# Antibody mutations against a C-type lysozyme inhibitor domain

The target is a C-type lysozyme inhibitor domain-containing protein from Pseudomonadota.

Target sequence: MKYWILGLSLMVMACSHSVDVKDQASYKCGDQIIRVTVLNDNSMIVRANGIDHVLTKVASPAGEKYEDAVSQVSFTKQDGEFYLGMQGRNYPLCLKIK

Starting heavy (HC) and light (LC) variable domains, each numbered sequentially: VH: EVQLEQSGAELMKPGASVKISCKATGYNIKYYYMEWIKQRPGHSLEWIGEIAPLLGSTYYNEKVKGKVTFTADASSNTAYMQLSSLTSEDSAVYYCARSYMGTMYWGQGTTLTVSS VL: DIELTQSPATLSVTPGDSVSLSCRASQSVDKSLHWYQQKSHESPRLLIKYASELESGIPSRFSGSGSGTDFTLSINSVETEDFGVYFCQQRSGKPRTFGGGTKLDIK

Co-folded model of the target and the binder:
Amino acid sequence: MKYWILGLSLMVMACSHSVDVKDQASYKCGDQIIRVTVLNDNSMIVRANGIDHVLTKVASPAGEKYEDAVSQVSFTKQDGEFYLGMQGRNYPLCLKIK
Amino acid sequence: EVQLEQSGAELMKPGASVKISCKATGYNIKYYYMEWIKQRPGHSLEWIGEIAPLLGSTYYNEKVKGKVTFTADASSNTAYMQLSSLTSEDSAVYYCARSYMGTMYWGQGTTLTVSS
Amino acid sequence: DIELTQSPATLSVTPGDSVSLSCRASQSVDKSLHWYQQKSHESPRLLIKYASELESGIPSRFSGSGSGTDFTLSINSVETEDFGVYFCQQRSGKPRTFGGGTKLDIK
Repeated sequence: MKYWILGLSLMVMACSHSVDVKDQASYKCGDQIIRVTVLNDNSMIVRANGIDHVLTKVASPAGEKYEDAVSQVSFTKQDGEFYLGMQGRNYPLCLKIK
Repeated sequence: EVQLEQSGAELMKPGASVKISCKATGYNIKYYYMEWIKQRPGHSLEWIGEIAPLLGSTYYNEKVKGKVTFTADASSNTAYMQLSSLTSEDSAVYYCARSYMGTMYWGQGTTLTVSS
Repeated sequence: DIELTQSPATLSVTPGDSVSLSCRASQSVDKSLHWYQQKSHESPRLLIKYASELESGIPSRFSGSGSGTDFTLSINSVETEDFGVYFCQQRSGKPRTFGGGTKLDIK
């Protein structure tokens, strides 16, 4: 569990080996900014509007799809492109930013 | 309804430059890739590249590097492709297209003829 | 670049025939393989996306299959409106690439 070593001390990087989030990236999906943290092959966290959503991989006929059915948040990777769904709305294409 | 309307046919001389426009209606071009595709008579389709206007990023097929420049104007909802130093090899129909989740919406094509 | 090889180059058939068109990729494209129809003087029209998903508004006599490197477009009972050129496209990598096309002609 790399994620839990130093939740409170993520801002104090010099003194500890905090959880290394190797697969973390921010995206702009239209005007919506999200942060995606890949936890493993089957799960990720999508942070949107200050709220973290834990998404799990679901069956998809093409590409990879992750969703939290309760909050209706989904993140899809197809053709090397990224797509966000929230509460039944399909957002514009997600473009990776730093 | 998504529609892409391209500028009209062009007859150009070798060495000139031309700018082909692609005006979108039914969506905001800022938030999507615009792709450009070339088709010479009797040939298959050739992907030229794409622009993501939101970030100003472009990708050009290596085969057209230095020949082609993509731009976009969000205020007019129009994408552009400029071809420079025209030769007879540039004579083709050029399409703009928007892709989203596997669906592509194509413009009607712009015929470019380069003739001495 | 990922090369797509389509066969046959031309296929002559009578309306009512059933046909299969082949597309082979030089490396795996998983299911990122899409089929287009192009009629004379028209833009390409999407038929099948992601190897097997029928695009909205496309007749059910069209179907697609395959994954990885070998793909097939099938037309069950060809109609006169189906004549034209068929292209496959991969979107697994950049540049996106198209096959050379299969021309479906009236016999």

All structures and outcomes here are computed predictions, untested by experiment.

## The first and second CDR loops

Problem: How does LC S32K, in CDR-L1, affect the starting design?

Solution: The calculation strongly disfavors it. The serine hydrogen-bonds to D79 in a target loop. Lysine offers a complementary charge, yet the complex cannot be modelled reliably, so its length may be a poor fit. Serine stays.

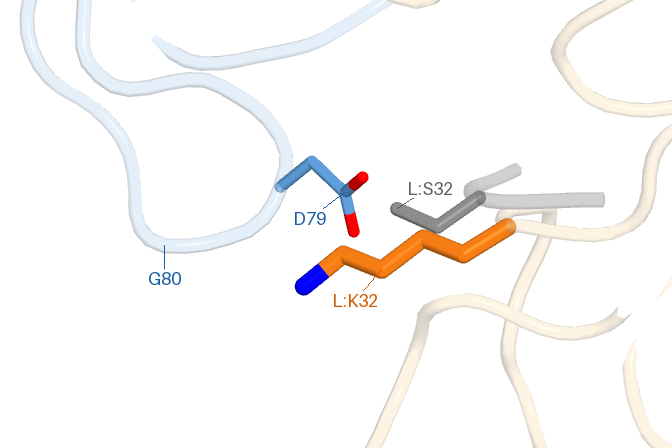
LC S32K beside target D79 and G80, with the old side chain gray, the new one orange and target residues blue. Here and below, any dashes link polar atoms that lie close in one sampled model; the description keeps to bonds found in a majority of the models.

Problem: What does HC L55F do in CDR-H2?

Solution: It is predicted to be deleterious and is dropped. Leucine rests against target strand residues L95 and I97. Phenylalanine yields no dependable structure, perhaps because its rigid ring fits less well.

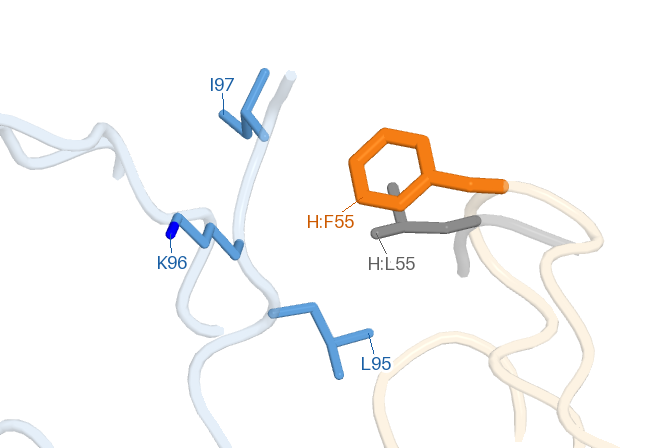
HC L55F near target L95, K96 and I97.

Problem: How does HC Y31D, in CDR-H1, fare?

Solution: It is favored and enters the working design. Tyrosine lies against target G30 and P92 and hydrogen-bonds to target D31. Aspartate keeps only the proline contact, and some contacts elsewhere disappear, so the contacts do not explain the gain.

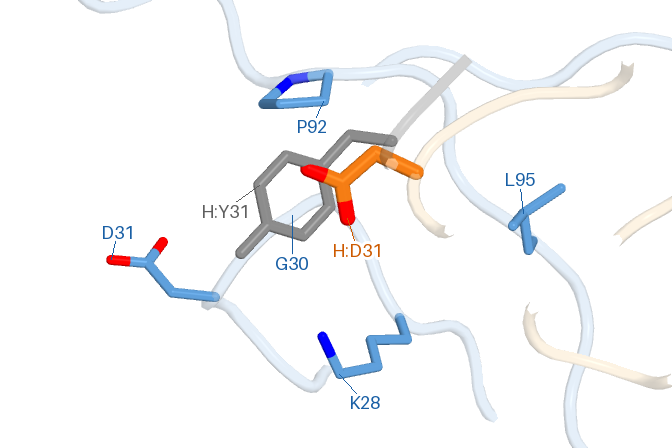
HC Y31D with target G30, D31 and P92.

## Heavy-chain loops and the target strands

Problem: What follows from HC M101F in CDR-H3?

Solution: The mutation is predicted to be neutral, so methionine stays. Both residues touch target Y83 and hydrogen-bond to it through their backbone. The ring also reaches target T76, and the light chain gains contacts with target D79, without net benefit.

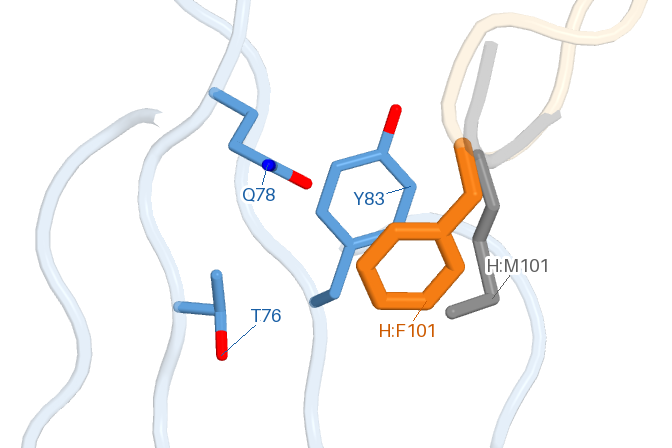
HC M101F beside target T76, Q78 and Y83.

Problem: What happens when the reversion HC D31Y joins HC L54M and L55D in CDR-H2?

Solution: This step is strongly disfavored and discarded. Beforehand, HC D31 touches target P92, HC L54 lies against target K28 and L95, and HC L55 grazes target L95, K96 and I97. The mutant has no reliable placement, and no single mutation can be blamed.

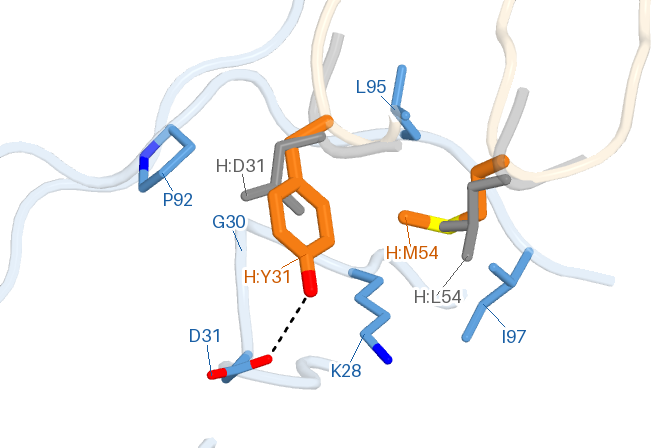
HC D31Y and L54M near target K28, P92 and L95.

Problem: What is the effect of HC Y33K in CDR-H1?

Solution: It is predicted to be beneficial and is kept. Like tyrosine, lysine contacts target L93 and L95, but it adds a salt bridge to target E81. Its hydrocarbon stem and charged tip plausibly suit this border between hydrophobic and acidic surface.

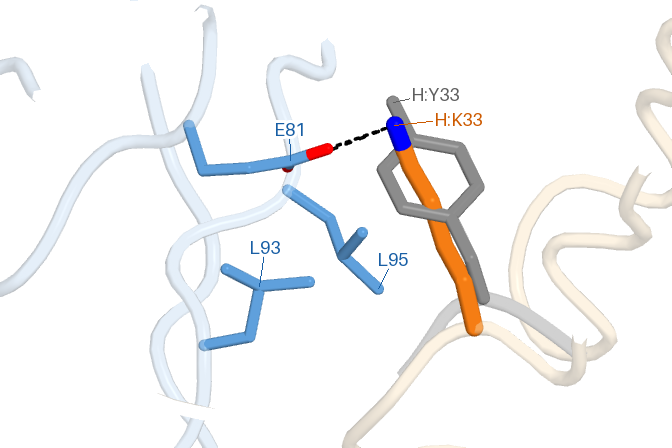
HC Y33K with target E81, L93 and L95.

## The CDR3 loops

Problem: How does the working design respond to LC R91N in CDR-L3?

Solution: The calculation strongly disfavors it, and arginine stays. Arginine lies against target D79, whereas asparagine only skims Q78 and D79. Some heavy-chain contacts with the target strands also vanish. A long, positive side chain probably suits this acidic loop better.

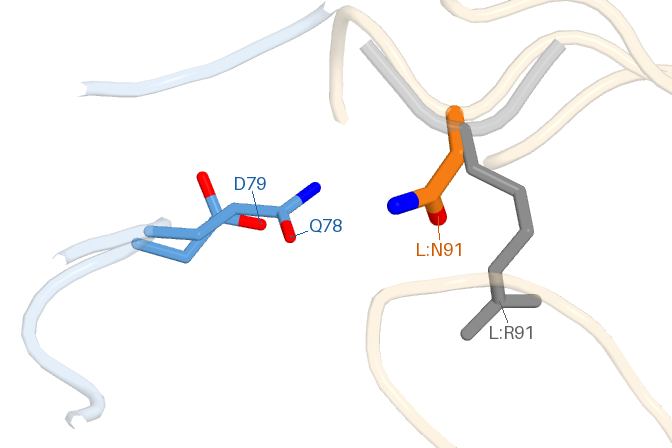
LC R91N near target Q78 and D79, with the old binder overlaid on the new pose.

Problem: What does HC Y100T do in CDR-H3?

Solution: It is predicted to be strongly deleterious and is dropped. Tyrosine nestles against target Y83 and P92 and hydrogen-bonds to the backbone of target Y91. Threonine gives no trustworthy complex and is presumably too short for these roles.

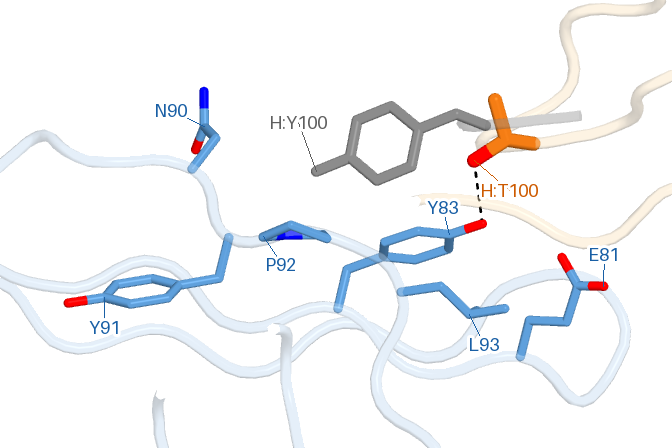
HC Y100T among target Y83, Y91 and P92.

Problem: How does LC R96H, in CDR-L3, fare?

Solution: The prediction is neutral, and arginine is retained. It forms a salt bridge with target E81 and a hydrogen bond to the target D79 backbone, while histidine makes no lasting contact. The contacts leave this tolerance unexplained, though HC K33 may partner the glutamate adequately.

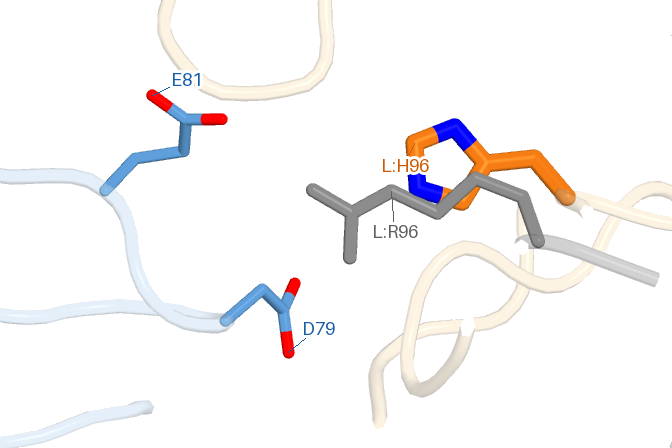
LC R96H beside target D79 and E81.

## Around target P92 to I97

Problem: What comes of HC L55E in CDR-H2?

Solution: It is strongly disfavored, so leucine stays. Leucine brushes target L95, K96 and I97, and glutamate brushes only K96. LC R91 also loses its contact with target D79. These small changes hardly explain so large a penalty, though a charge beside hydrophobic residues may be costly.

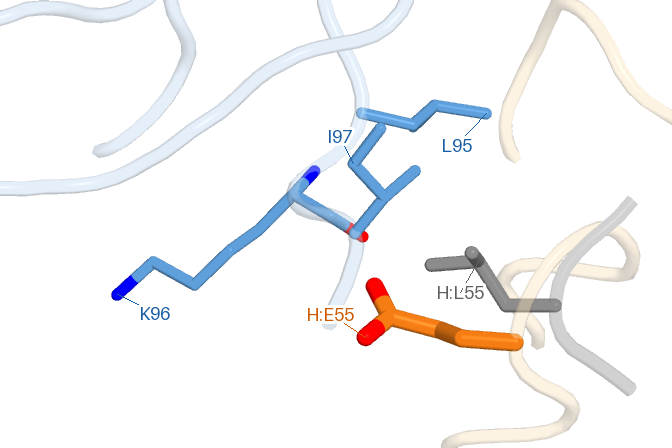
HC L55E near target L95, K96 and I97.

Problem: How do HC K33T (CDR-H1), HC A52V (CDR-H2) and LC K31W (CDR-L1) fare together?

Solution: The set is predicted to be strongly deleterious and is discarded. Beforehand, HC A52 grazes target L95 and LC K31 grazes target P61. Afterward, no dependable structure emerges. Losing the HC K33 salt bridge to target E81 could matter, as could the added bulk at the other sites.

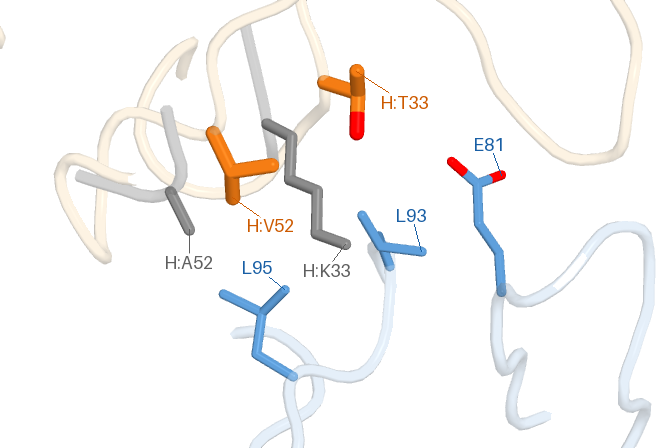
HC K33T and A52V with target E81, L93 and L95.

Problem: What is the effect of HC Y100F in CDR-H3?

Solution: The calculation strongly disfavors it, and tyrosine stays. The ring still meets target Y83 and P92, but the hydrogen bond to the target Y91 backbone is gone and other contacts rearrange. Together with the threonine result, this suggests that the tyrosine's precisely placed hydroxyl matters.

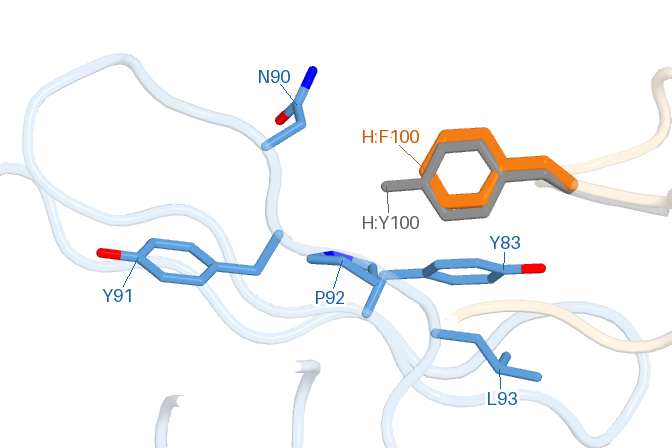
HC Y100F among target Y83, Y91 and P92.

## Around target T76 to Y83

Problem: What happens with HC K30L (CDR-H1), HC M101F (CDR-H3) and LC E53Q (CDR-L2) combined?

Solution: This step is favored, and all three are carried forward. HC F101 keeps methionine's interactions with target Y83 and adds contacts with T76 and Q78. HC L30, like the lysine, only skims target L95, while LC Q53 extends a faint contact with target P61 to A62. Target D79 gains a hydrogen bond from LC H34 and a salt bridge from LC R91. HC M101F alone is neutral in an earlier background, so it cannot simply take the credit.

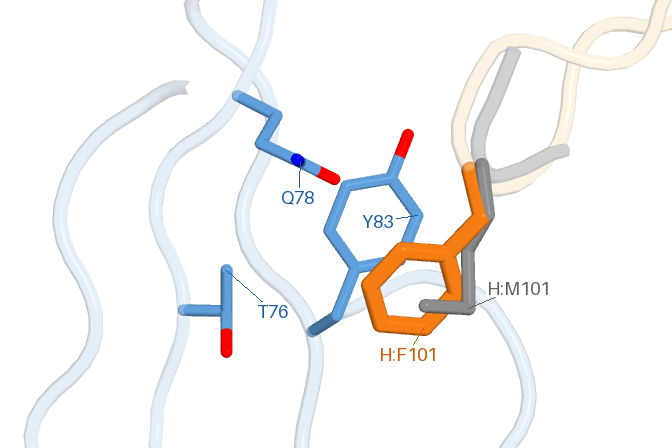
HC M101F with target T76, Q78 and Y83.

Problem: What do HC K33I, the reversion HC F101M and, in CDR-L1, LC H34Y do together?

Solution: They are predicted to be neutral, leaving the working design unchanged. HC I33 still touches target L93 and L95 but cannot bridge to E81, and HC M101 gives up target T76 and Q78. LC Y34 hydrogen-bonds to target Q78 as well as D79. Gains and losses may cancel.

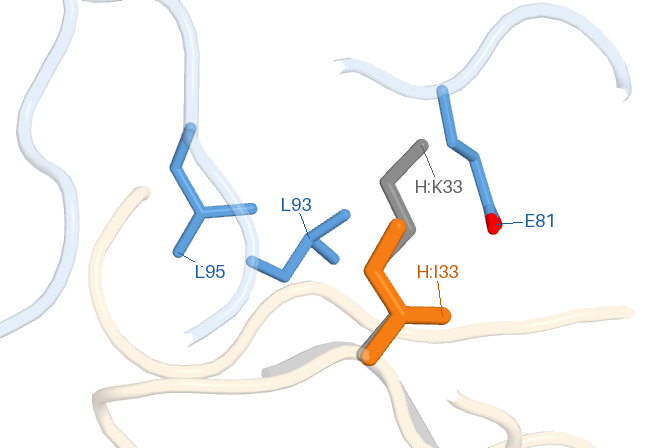
HC K33I beside target E81, L93 and L95.

Problem: How does LC H34K, in CDR-L1, fare?

Solution: It is predicted to be beneficial and is adopted. The hydrogen bond to target D79 becomes a salt bridge, a likely source of the gain. LC Y50 lets go of that aspartate, while LC S32 settles against it, HC F101 reaches target A62, and the HC G102 backbone hydrogen-bonds to target Q78.

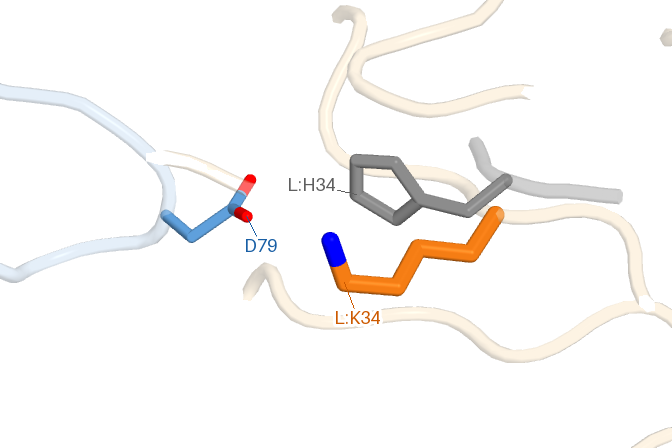
LC H34K beside target D79.

## CDR-H2 and CDR-H3

Problem: What results from combining HC L54Y, L55Y and Y100F?

Solution: The combination is strongly disfavored and dropped. The antibody shifts on the target. HC Y54 trades target K28 and L95 for G30, D31 and P92, and HC Y55 hydrogen-bonds to the target backbone at K28, G30 and L93. HC F100 touches target N90 in place of Y83, Y91 and P92, and CDR-H1 loses contacts too. The new bonds apparently cannot make up for the original fit, though individual effects are not separable.

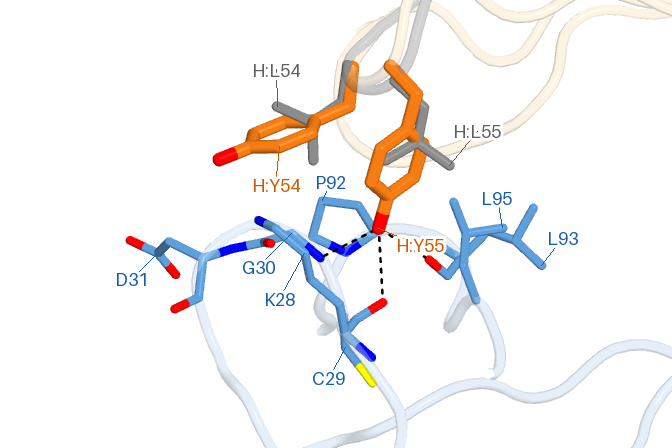
HC L55Y and L54Y near target K28, G30, P92 and L95, with the old binder overlaid on the new pose.

## The whole interface

The best design carries HC K30L, Y31D, Y33K and M101F with LC H34K and E53Q. The calculation strongly favors it over the start and models its interface with confidence.

Its sequence is: VH: EVQLEQSGAELMKPGASVKISCKATGYNILDYKMEWIKQRPGHSLEWIGEIAPLLGSTYYNEKVKGKVTFTADASSNTAYMQLSSLTSEDSAVYYCARSYFGTMYWGQGTTLTVSS VL: DIELTQSPATLSVTPGDSVSLSCRASQSVDKSLKWYQQKSHESPRLLIKYASQLESGIPSRFSGSGSGTDFTLSINSVETEDFGVYFCQQRSGKPRTFGGGTKLDIK

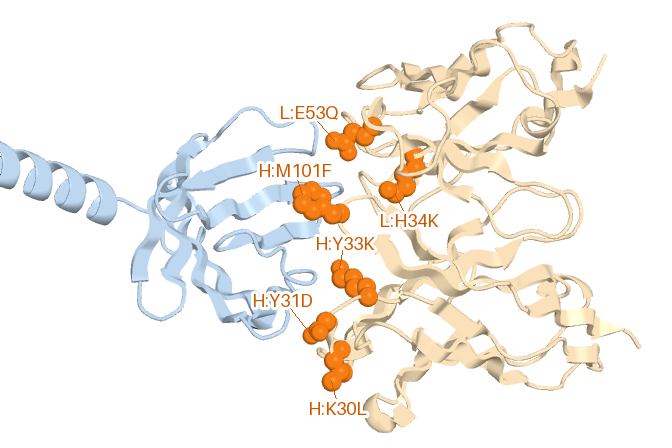
The final complex, with the target pale blue, the binder pale orange and side chains that differ from the start as orange spheres.

The predictions favor well-placed positive charge around target D79 and E81: lysine at LC 34 and HC 33, and arginine at LC 91. LC R96 appears more dispensable. They also favor tyrosine at HC 100, with its ring against target Y83 and P92 and its hydroxyl available to the Y91 backbone. Hydrophobic residues complete the fit, with phenylalanine or methionine at HC 101 and leucines at HC 54 and 55 near target L95. At HC 31, aspartate is preferred to tyrosine for unclear reasons.

The predictions argue against lysine at LC 32, asparagine at LC 91, threonine or phenylalanine at HC 100, and glutamate or phenylalanine at HC 55.